The target is OB0454, a UPF0178 family protein from Oceanobacillus iheyensis. Its binding site combines a short strand with neighbouring helices and loops, and the binder is an antibody Fv.

Target sequence: MKVYVDADACPVKDIIIKESGKQNIAVTLVTSLSHYSLHEHPSHVETIYVDTGADAADYRIMQLANKGDIIVTQDYGLASLALAKGCYVLHHKGFAYTNHNIDQLLQSRYLSAKERKSGKRTKGPKALTEEDRINFNQLFLQYITK

Starting design: VH: QVQLQESGPGLVKPSETLSLTCTVSGFSVDSGQWHWVRQAPGKGLEWLGVIYFGGVTHYNTPFTSRLTISVDTSKNQFSLKLSSVTAADTAVYYCARLLGGAFDHWGQGTLVTVSS VL: EIVLTQSPDFQSVTPKEKVTITCRASQSVKKFLHWYQQKPDQSPKLLIKHASTLESGIPSRFSGSGSGTDFTLTINSLEAEDAATYYCQQSFENPWTFGQGTKLEIK

Modelled complex:
């Protein structure tokens, strides 16, 4: 089992790195060159840089990930593909994507985009709370110890 | 301080829909995990379901066809609807917040009786 | 679904005694097990999270131990106000489940 992270907008990388290290589970952070960093990571963590083109990280993650691997992403499109490949897919807000709830999430995104086109306003993303971080930590531990 | 309070009718006729609302104060309902738990008189606790960010829900297996949990972020509330109720659905209904896998805050509970 | 089985179902106890309640899971829940106290006509109250971590504001006479499938709630020097029903709950796997409860009464 390995962990792949869509890292450009992942606010819980520190939790993933810390807890995977305790379980000796390899982590691959996939990020665009626009987010290049000189930060060193522990030996169980690897960073792969991809071109800044749309969906480049998604394609790279899907090339690398196998059935039973864990993917952390907020991208519903990537989540849908990863679920179909038999991966476990986690959202940083502390829930797992499932074949059942992915349809709810895709419908919600579609309706929000439709409302913006009609001039209606929708809420933007809120900053991650400490409670959200606690819930993600518990979820992540639940999955890396399976 | 996070506080939860259930509201709704205490009496529901068989075959109708049980509808409850949980009002959350001291914390935003669009963050965290919001659950419904019930307790039939003299019985133990039964988990019903959860709503997450973005309207994502997960329901306990016996309730998947009858249960709807929804959220109203403008009122900082989340709600439960249980359709086609019978006397077996008579219970005290609790709303609760899950944090790190544990229910750290509970509403006071509301008794819903299913009777003709 | 993970079944949690508590023992005993009922216990009549004398104040100042040590009380032990057990919870057995049908499969490993690691440390994702929590304990609640429920007094008559009240909502449940979180006592212990993650098998052994005491919740803020809970008296130190309460403690928890265990991991995997076997868990214990201990009340050292029982007080009259501890007369209640106690539940374990697991958060390892959906659906979340509760034990059937252990009722403590004071002699």
């Amino acid at each position: 089992m390995k962990v792949y992270v869509d890292a450009d907008a992942c606010p819980v990388k520190d939790i993933i790195i810390k807890e995977s290290g305790k379980q000796n589970i390899a982590v691959t952070l996939v990020t665009s060159l626009s987010h290049y960093s000189l930060h060193e990571h522990p030996s169980h963590v690897e960073t792969i840089y991809v071109d800044t083109g749309a969906d480049a990280a998604d394609y790279r993650i899907m090339q690398l990930a196998n059935k039973g691997d864990i993917i952390v992403t907020q991208d519903y499109g990537l989540a849908s593909l990863a679920l179909a490949k038999g991966c476990y897919v986690l959202h940083h807000k502390g829930f797992a994507y499932t074949n059942h709830n992915i349809d709810q999430l895709l419908q919600s995104r579609y309706l929000s985009a439709k409302e913006r086109k009609s001039g209606k306003r929708t809420k933007g993303p809120k900053a991650l709370t400490e409670e959200d971080r606690i819930n993600f930590n518990q979820l992540f531990l639940q999955y890396i110890t399976k | 301080q996070v506080q939860l309070q259930e509201s709704g009718p205490g009496l529901v006729k068989p075959s109708e829909t049980l509808s409850l609302t949980c009002t959350v104060s001291g914390f935003s309902v669009d963050s965290g995990q919001w659950h419904w738990v019930r307790q039939a008189p003299g019985k133990g606790l039964e988990w019903l379901g959860v709503i997450y960010f973005g309207g994502v829900t997960h329901y306990n297996t016996p309730f998947t066809s009858r249960l709807t949990i929804s959220v109203d972020t403008s009122k900082n509330q989340f709600s439960l609807k249980l359709s086609s109720v019978t006397a077996a659905d008579t219970a005290v209904y609790y709303c609760a917040r899950l944090l790190g896998g544990a229910f750290d805050h509970w509403g006071q509970g509301t008794l819903v009786t299913v009777s003709s | 679904e993970i079944v949690l089985t508590q023992s005993p179902d009922f216990q009549s106890v004398t104040p100042k005694e040590k009380v032990t309640i057990t919870c057995r899971a049908s499969q490993s829940v690691k440390k994702f097990l929590h304990w609640y106290q429920q007094k008559p006509d009240q909502s449940p109250k979180l006592l212990i999270k993650h098998a052994s971590t005491l919740e803020s504001g809970i008296p130190s006479r309460f403690s928890g131990s265990g991991s995997g499938t076997d868990f214990t709630l201990t009340i050292n020097s029982l007080e009259a106000e501890d007369a209640a029903t106690y539940y374990c709950q697991q958060s390892f796997e959906n659906p979340w489940t509760f034990g059937q409860g252990t009722k403590l009464e004071i002699k």

Binder residues carry the prefix H: for the heavy chain or L: for the light chain, and target residues have no prefix. Numbering runs sequentially along each chain. All structures and outcomes here are computed, so they are plausible predictions that no experiment has checked.

In the starting design, CDR-H1 meets T129, E131 and D132, while CDR-H2 lies over K93, F95 and L105. CDR-H3 reaches I134 and N135, and the light chain meets Q138 and Q142 further along the same helix. Each variant is built on the best design so far, called the template, and compared with it.

## Variant 1: H:Y52V

The H:Y52V variant is predicted to leave the binder slightly less able to bind the target. The tyrosine in CDR-H2 rests against F95, and valine keeps that contact, but nearby H:V56 loses touch with the same ring. The backbone hydrogen bond from H:G32 to D132 also goes, although new bonds form to K126 and Q104. Valine may be a little too small to cover this hydrophobic patch. The template keeps its tyrosine.

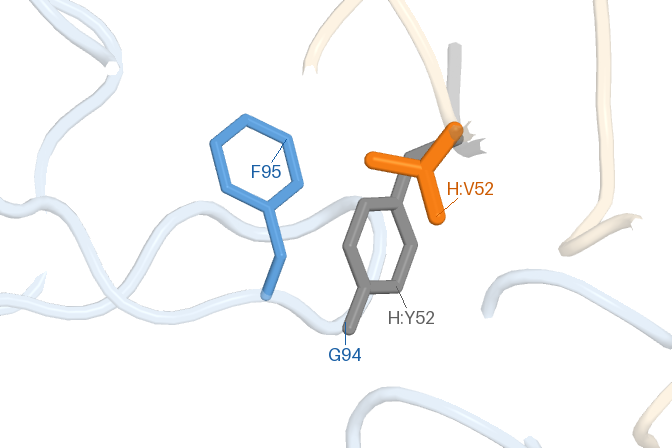
H:Y52V beside G94 and F95, with the old side chain in gray, the new one in orange and target residues in blue. Only one of the repeated predictions is pictured each time, with dashes for its possible hydrogen bonds; the text goes by what most predictions agree on, which may be fewer bonds.

## Variant 2: H:S31E and H:Y52P

If H:S31E and H:Y52P are made, the binder is expected to bind far worse. In the template, H:S31 hydrogen bonds to T129 and D132, and H:Y52 touches F95. The variant cannot be placed reliably on the target, so its contacts are unknown. Glutamate might be repelled by D132, and proline might distort CDR-H2, but the two effects cannot be separated. Neither swap is kept.

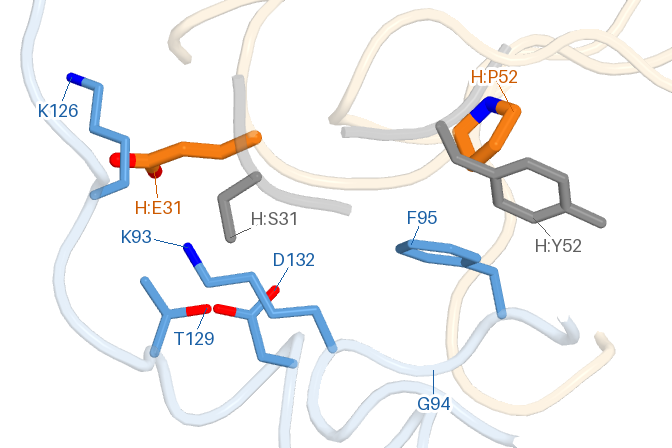
H:S31E and H:Y52P with K93, G94, F95, K126, T129 and D132.

## Variant 3: H:Y52I

Prediction places H:Y52I about level with the template. Isoleucine lies against F95 as tyrosine does. H:G32 again loses its bond to D132, but this time H:V56 stays on F95. Together with the valine result, this suggests that the position needs enough hydrophobic bulk more than it needs a ring or a hydroxyl. The template is unchanged.

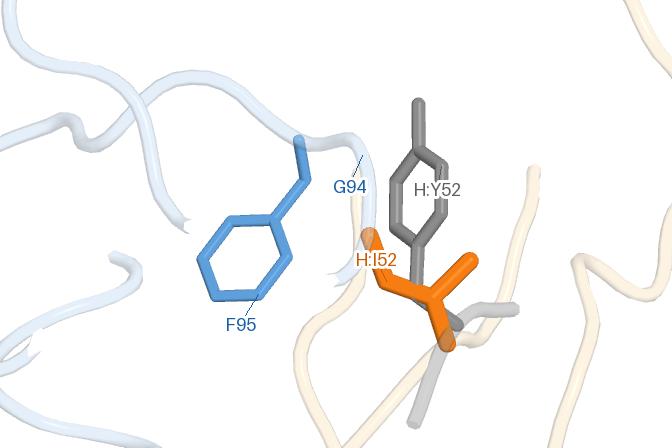
H:Y52I next to G94 and F95.

## Variant 4: H:G101Q and L:K30N

Modelled binding after H:G101Q and L:K30N is about the same. The glycine in CDR-H3 only grazes Q138, whereas glutamine rests against it and hydrogen bonds to Q142. In CDR-L1, asparagine turns a marginal contact with T145 into a hydrogen bond to its backbone. Meanwhile, L:F32 leaves Q138, H:V56 leaves F95, and H:D30 loses its salt bridge to K123. Gains and losses may cancel, especially as polar groups must give up bonds to water before bonding to each other. The pair is not carried forward.

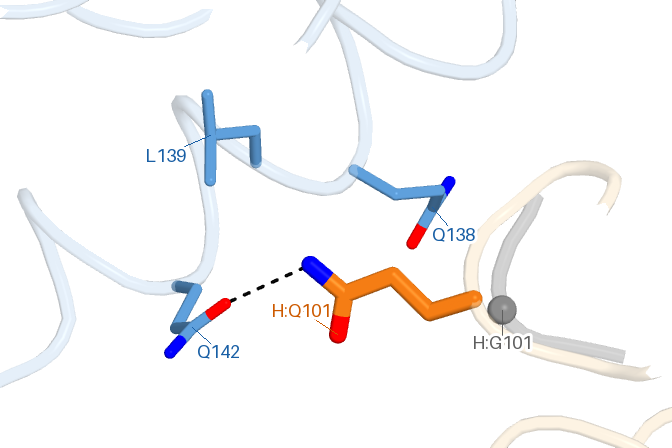
H:G101Q with Q138, L139 and Q142.

## Variant 5: H:H58F

Should H:H58F be adopted, the target is predicted to be held more tightly. The histidine in CDR-H2 has no consistent partner on the target, but phenylalanine settles against F95, N101 and L105. Its nonpolar ring probably suits the aromatic and aliphatic surface of F95 and L105 better than the more polar imidazole does. Nearby, H:F53 exchanges contact with H91 for contact with L128 and gains a backbone hydrogen bond to K93. As the only swap, H:H58F takes the credit, and this variant becomes the template.

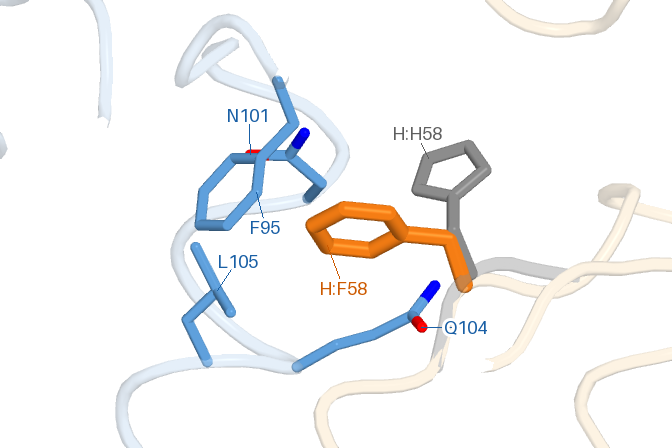
H:H58F among F95, N101, Q104 and L105, with the old binder superimposed on the new pose.

## Variant 6: H:F58Y and H:G100F

The variant with H:F58Y and H:G100F is computed to be far less able to bind. In the template, H:F58 covers the F95 patch and the backbone of H:G100 hydrogen bonds to N135. No dependable arrangement of the new complex emerges. A large ring may not fit where glycine brings CDR-H3 close to the helix, and the added hydroxyl at H:58 may also interfere. Both swaps are dropped.

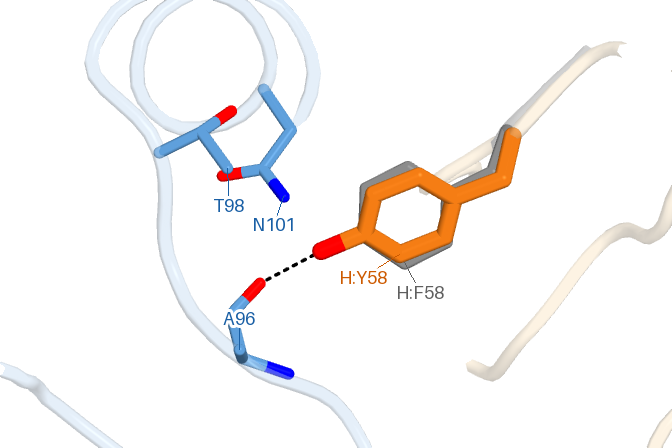
H:F58Y near A96, T98 and N101, with the old binder superimposed on the new pose.

## Variant 7: L:K31N, L:F92L, L:E93V and L:P95S

If L:K31N, L:F92L, L:E93V and L:P95S are made together, the binder is expected to bind better. Leucine at L:92 in CDR-L3 preserves both the packing and the backbone hydrogen bond that phenylalanine makes with Q142. Valine at L:93 gives up the glutamate's faint contact with Q142, and neither L:31 nor L:95 engages the target consistently before or after.

In the heavy chain, H:Q33 regains a bond to the G94 backbone, while H:F53 loses its bond to K93. These contacts do not explain the gain, and no single swap can claim it. All four enter the template.

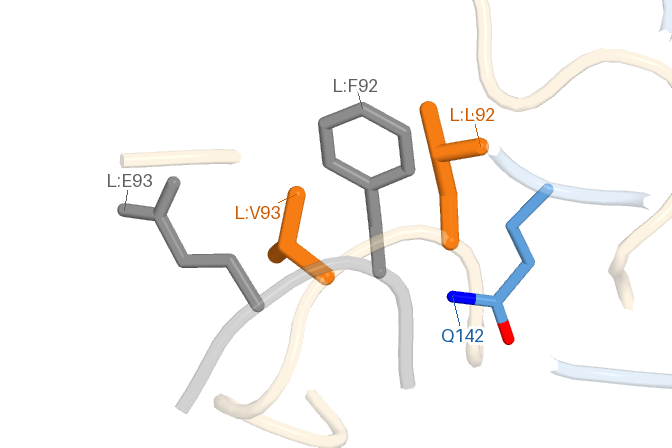
L:F92L and L:E93V beside Q142.

## Variant 8: L:F32N and L:L92Y

Prediction ranks L:F32N with L:L92Y above the template. The phenylalanine in CDR-L1 leans on L141 and Q142, whereas asparagine leaves L141 and adds a hydrogen bond to Q142. Tyrosine at L:92 still lies against Q142, though without the backbone bond seen with leucine. Across the interface, H:F53 recovers its bond to K93 and touches L128 and D132.

A small amide partner and an adjacent ring may suit glutamine, which offers both hydrogen bonding groups and a flat face. The separate contributions are unknown, and both swaps join the template.

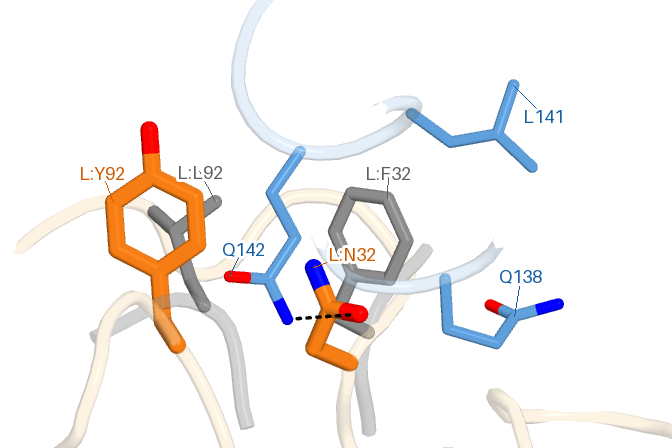
L:F32N and L:L92Y with Q138, L141 and Q142.

## Variant 9: H:Y52V and L:K30T

Predicted binding after H:Y52V and L:K30T is much weaker. In this template, L:K30 hydrogen bonds to the backbone of Q142 and T145 and lies along K146. Threonine keeps none of these contacts. Valine at H:52 still touches F95, but H:F53 comes away from K93 and L128.

Since H:Y52V alone costs little in the starting design, suspicion falls on losing the lysine, whose long, positive side chain suits the exposed carbonyls at a helix end. The templates differ, however, so this remains an inference. Neither swap is retained.

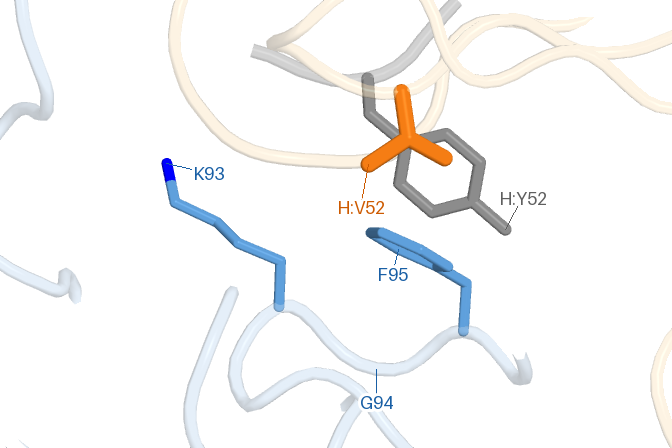
H:Y52V with K93, G94 and F95.

## Variant 10: H:F53N and L:N32Y

Should H:F53N and L:N32Y be adopted, the target is expected to be held more weakly. H:F53 contacts K93, L128 and D132, but asparagine reaches only K93 and lacks the backbone bond to it. Tyrosine at L:32 rests on Q138 and Q142 without the asparagine's hydrogen bond, and L:H50 in CDR-L2 loses its hold on Q138. Reduced packing in one chain and lost polar contacts in the other could both contribute. The template stands.

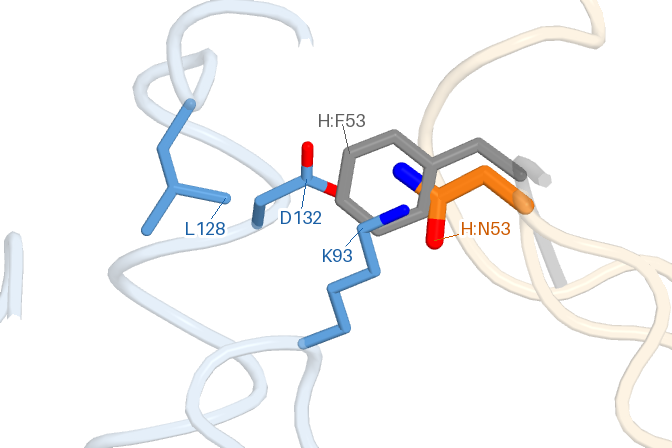
H:F53N with K93, L128 and D132.

## Variant 11: L:Y92L and L:N94Q

The L:Y92L and L:N94Q variant is predicted to leave the binder less able to bind. Leucine maintains contact with Q142, so the clearer change is at L:94. There, asparagine sits against A96 and hydrogen bonds to its backbone, while glutamine merely brushes N101. An extra methylene may carry the amide past its partner. L:V93 also loses the contacts it now makes with Q142 and Y143, which could reflect either flanking swap. Both are discarded.

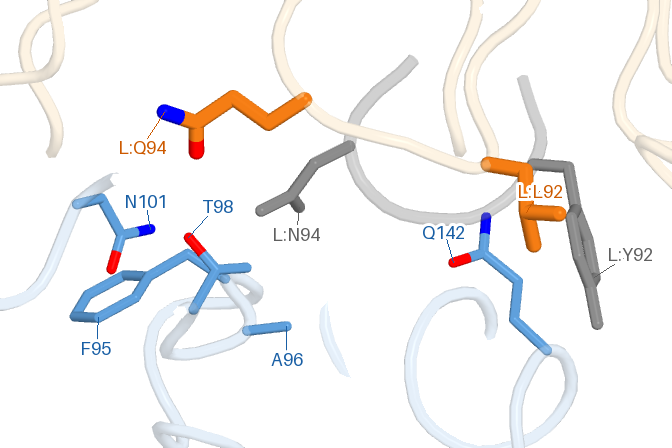
L:N94Q and L:Y92L with F95, A96, T98, N101 and Q142.

## Variant 12: H:F58Y

If H:F58Y is made alone, the binder is expected to bind worse. Phenylalanine lies against F95 and N101, whereas tyrosine finds no lasting contact. H:F53 also shifts from L128 and D132 toward H91 and F95. The only chemical difference is a hydroxyl, which probably makes the ring too long or too polar for its seat beside F95. The template keeps phenylalanine.

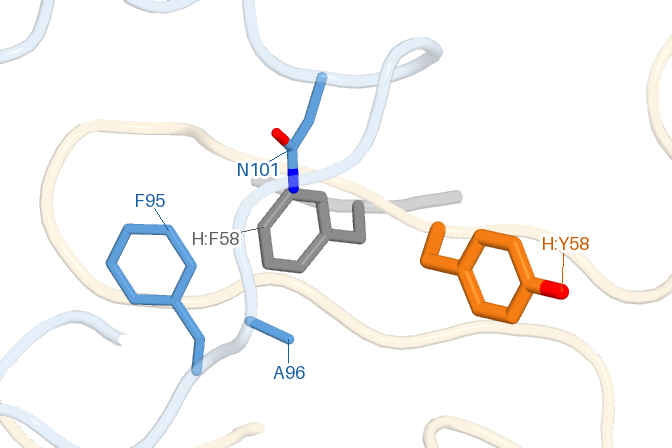
H:F58Y beside F95, A96 and N101.

## Variant 13: H:Y52W, H:F58V, L:K30Y and L:S91T

Computation places the combination of H:Y52W, H:F58V, L:K30Y and L:S91T far below the template. Tryptophan stays on F95 and adds a hydrogen bond to the G94 backbone, and threonine preserves the backbone bond from L:91 to Q142. By contrast, valine at H:58 loses F95 and scarcely reaches N101. Tyrosine at L:30 touches K146 but lacks the lysine's bonds to Q142 and T145. These last two swaps are the likelier causes, although none is isolated. The whole set is dropped.

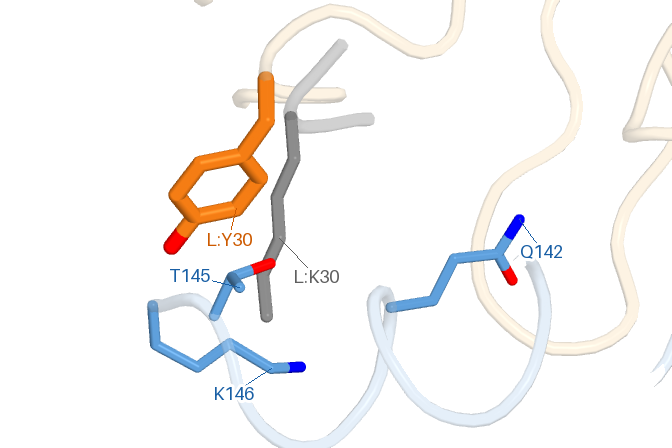
L:K30Y with Q142, T145 and K146.

## Variant 14: H:F53D and L:N94M

Modelled binding after H:F53D and L:N94M is far weaker. Aspartate forms a salt bridge with K93 but gives up the ring's contacts with L128 and D132. Methionine has no amide to bond to the A96 backbone and disengages from the target, while L:N32 loses Q142. The new charge pair apparently cannot repay these losses, and an acid near D132 may bring repulsion of its own. Neither swap is kept.

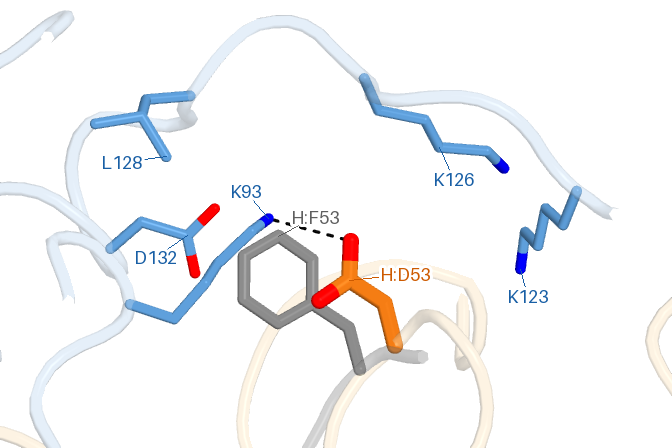
H:F53D with K93, K123, K126, L128 and D132.

## Variant 15: H:Q33P and H:F58Y

Should H:Q33P and H:F58Y be adopted, the target is predicted to be held much more weakly. H:Q33 lightly touches K93, G94 and N135, and proline retains only the faint contact with N135. Tyrosine at H:58 leaves F95, this time touching T98 and hydrogen bonding to N101 and the A96 backbone. Meanwhile, H:S31 loses its bonds to T129 and D132, and H:G32 its bond to D132. Proline may reshape CDR-H1, which would explain a larger drop than with H:F58Y alone. The template is unchanged.

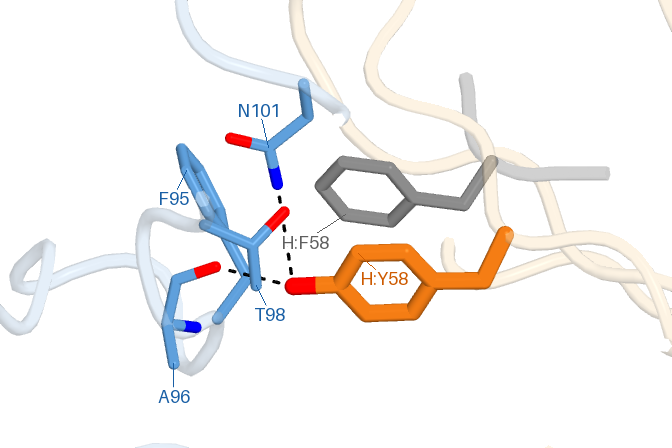
H:F58Y with F95, A96, T98 and N101.

## The resulting design

The best design is variant 8, which is predicted to bind far better than the start and has a confidently modelled interface. It carries H:H58F, L:K31N, L:F32N, L:F92Y, L:E93V and L:P95S.

Final sequence: VH: QVQLQESGPGLVKPSETLSLTCTVSGFSVDSGQWHWVRQAPGKGLEWLGVIYFGGVTFYNTPFTSRLTISVDTSKNQFSLKLSSVTAADTAVYYCARLLGGAFDHWGQGTLVTVSS VL: EIVLTQSPDFQSVTPKEKVTITCRASQSVKNNLHWYQQKPDQSPKLLIKHASTLESGIPSRFSGSGSGTDFTLTINSLEAEDAATYYCQQSYVNSWTFGQGTKLEIK

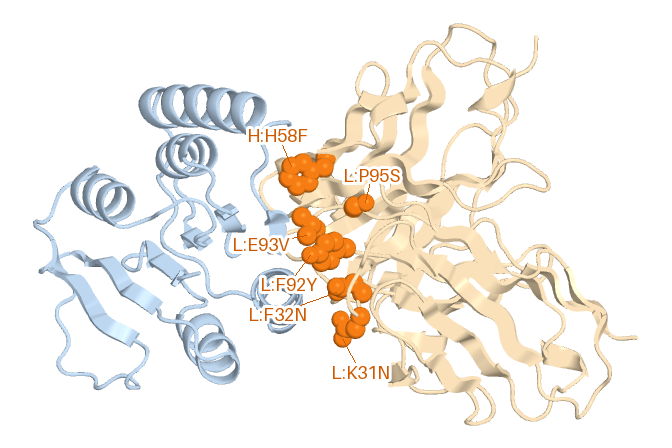
The whole final complex, with the target in pale blue, the binder in pale orange and side chains that differ from the start as orange spheres.

## What this target wants

Around F95, the predictions favor hydrophobic side chains from CDR-H2. The clearest case is phenylalanine at H:58, which outperforms both histidine and tyrosine in single swaps. At H:52, tyrosine and isoleucine serve about equally well, and valine slightly less well. Phenylalanine also appears to suit H:53, where it spans K93 and L128, although that evidence comes from paired swaps.

Elsewhere, the predictions favor polar groups of suitable reach. H:S31 and H:G32 bond to D132, and the backbone of H:G100 bonds to N135. In the light chain, L:H50 meets Q138, L:N32 and L:Y92 flank Q142, L:K30 reaches the backbone at the helix end, and L:N94 bonds to the backbone of A96. These preferences rest on modelled contacts and combined swaps, so they are less certain.

The predictions argue against a hydroxyl on the H:58 ring and, more tentatively, against proline at H:33 or H:52, an acid at H:31, bulk at H:100, small polar residues at H:53 and longer side chains at L:94. In these models, a new hydrogen bond or salt bridge brings little benefit when it comes at the cost of established contacts.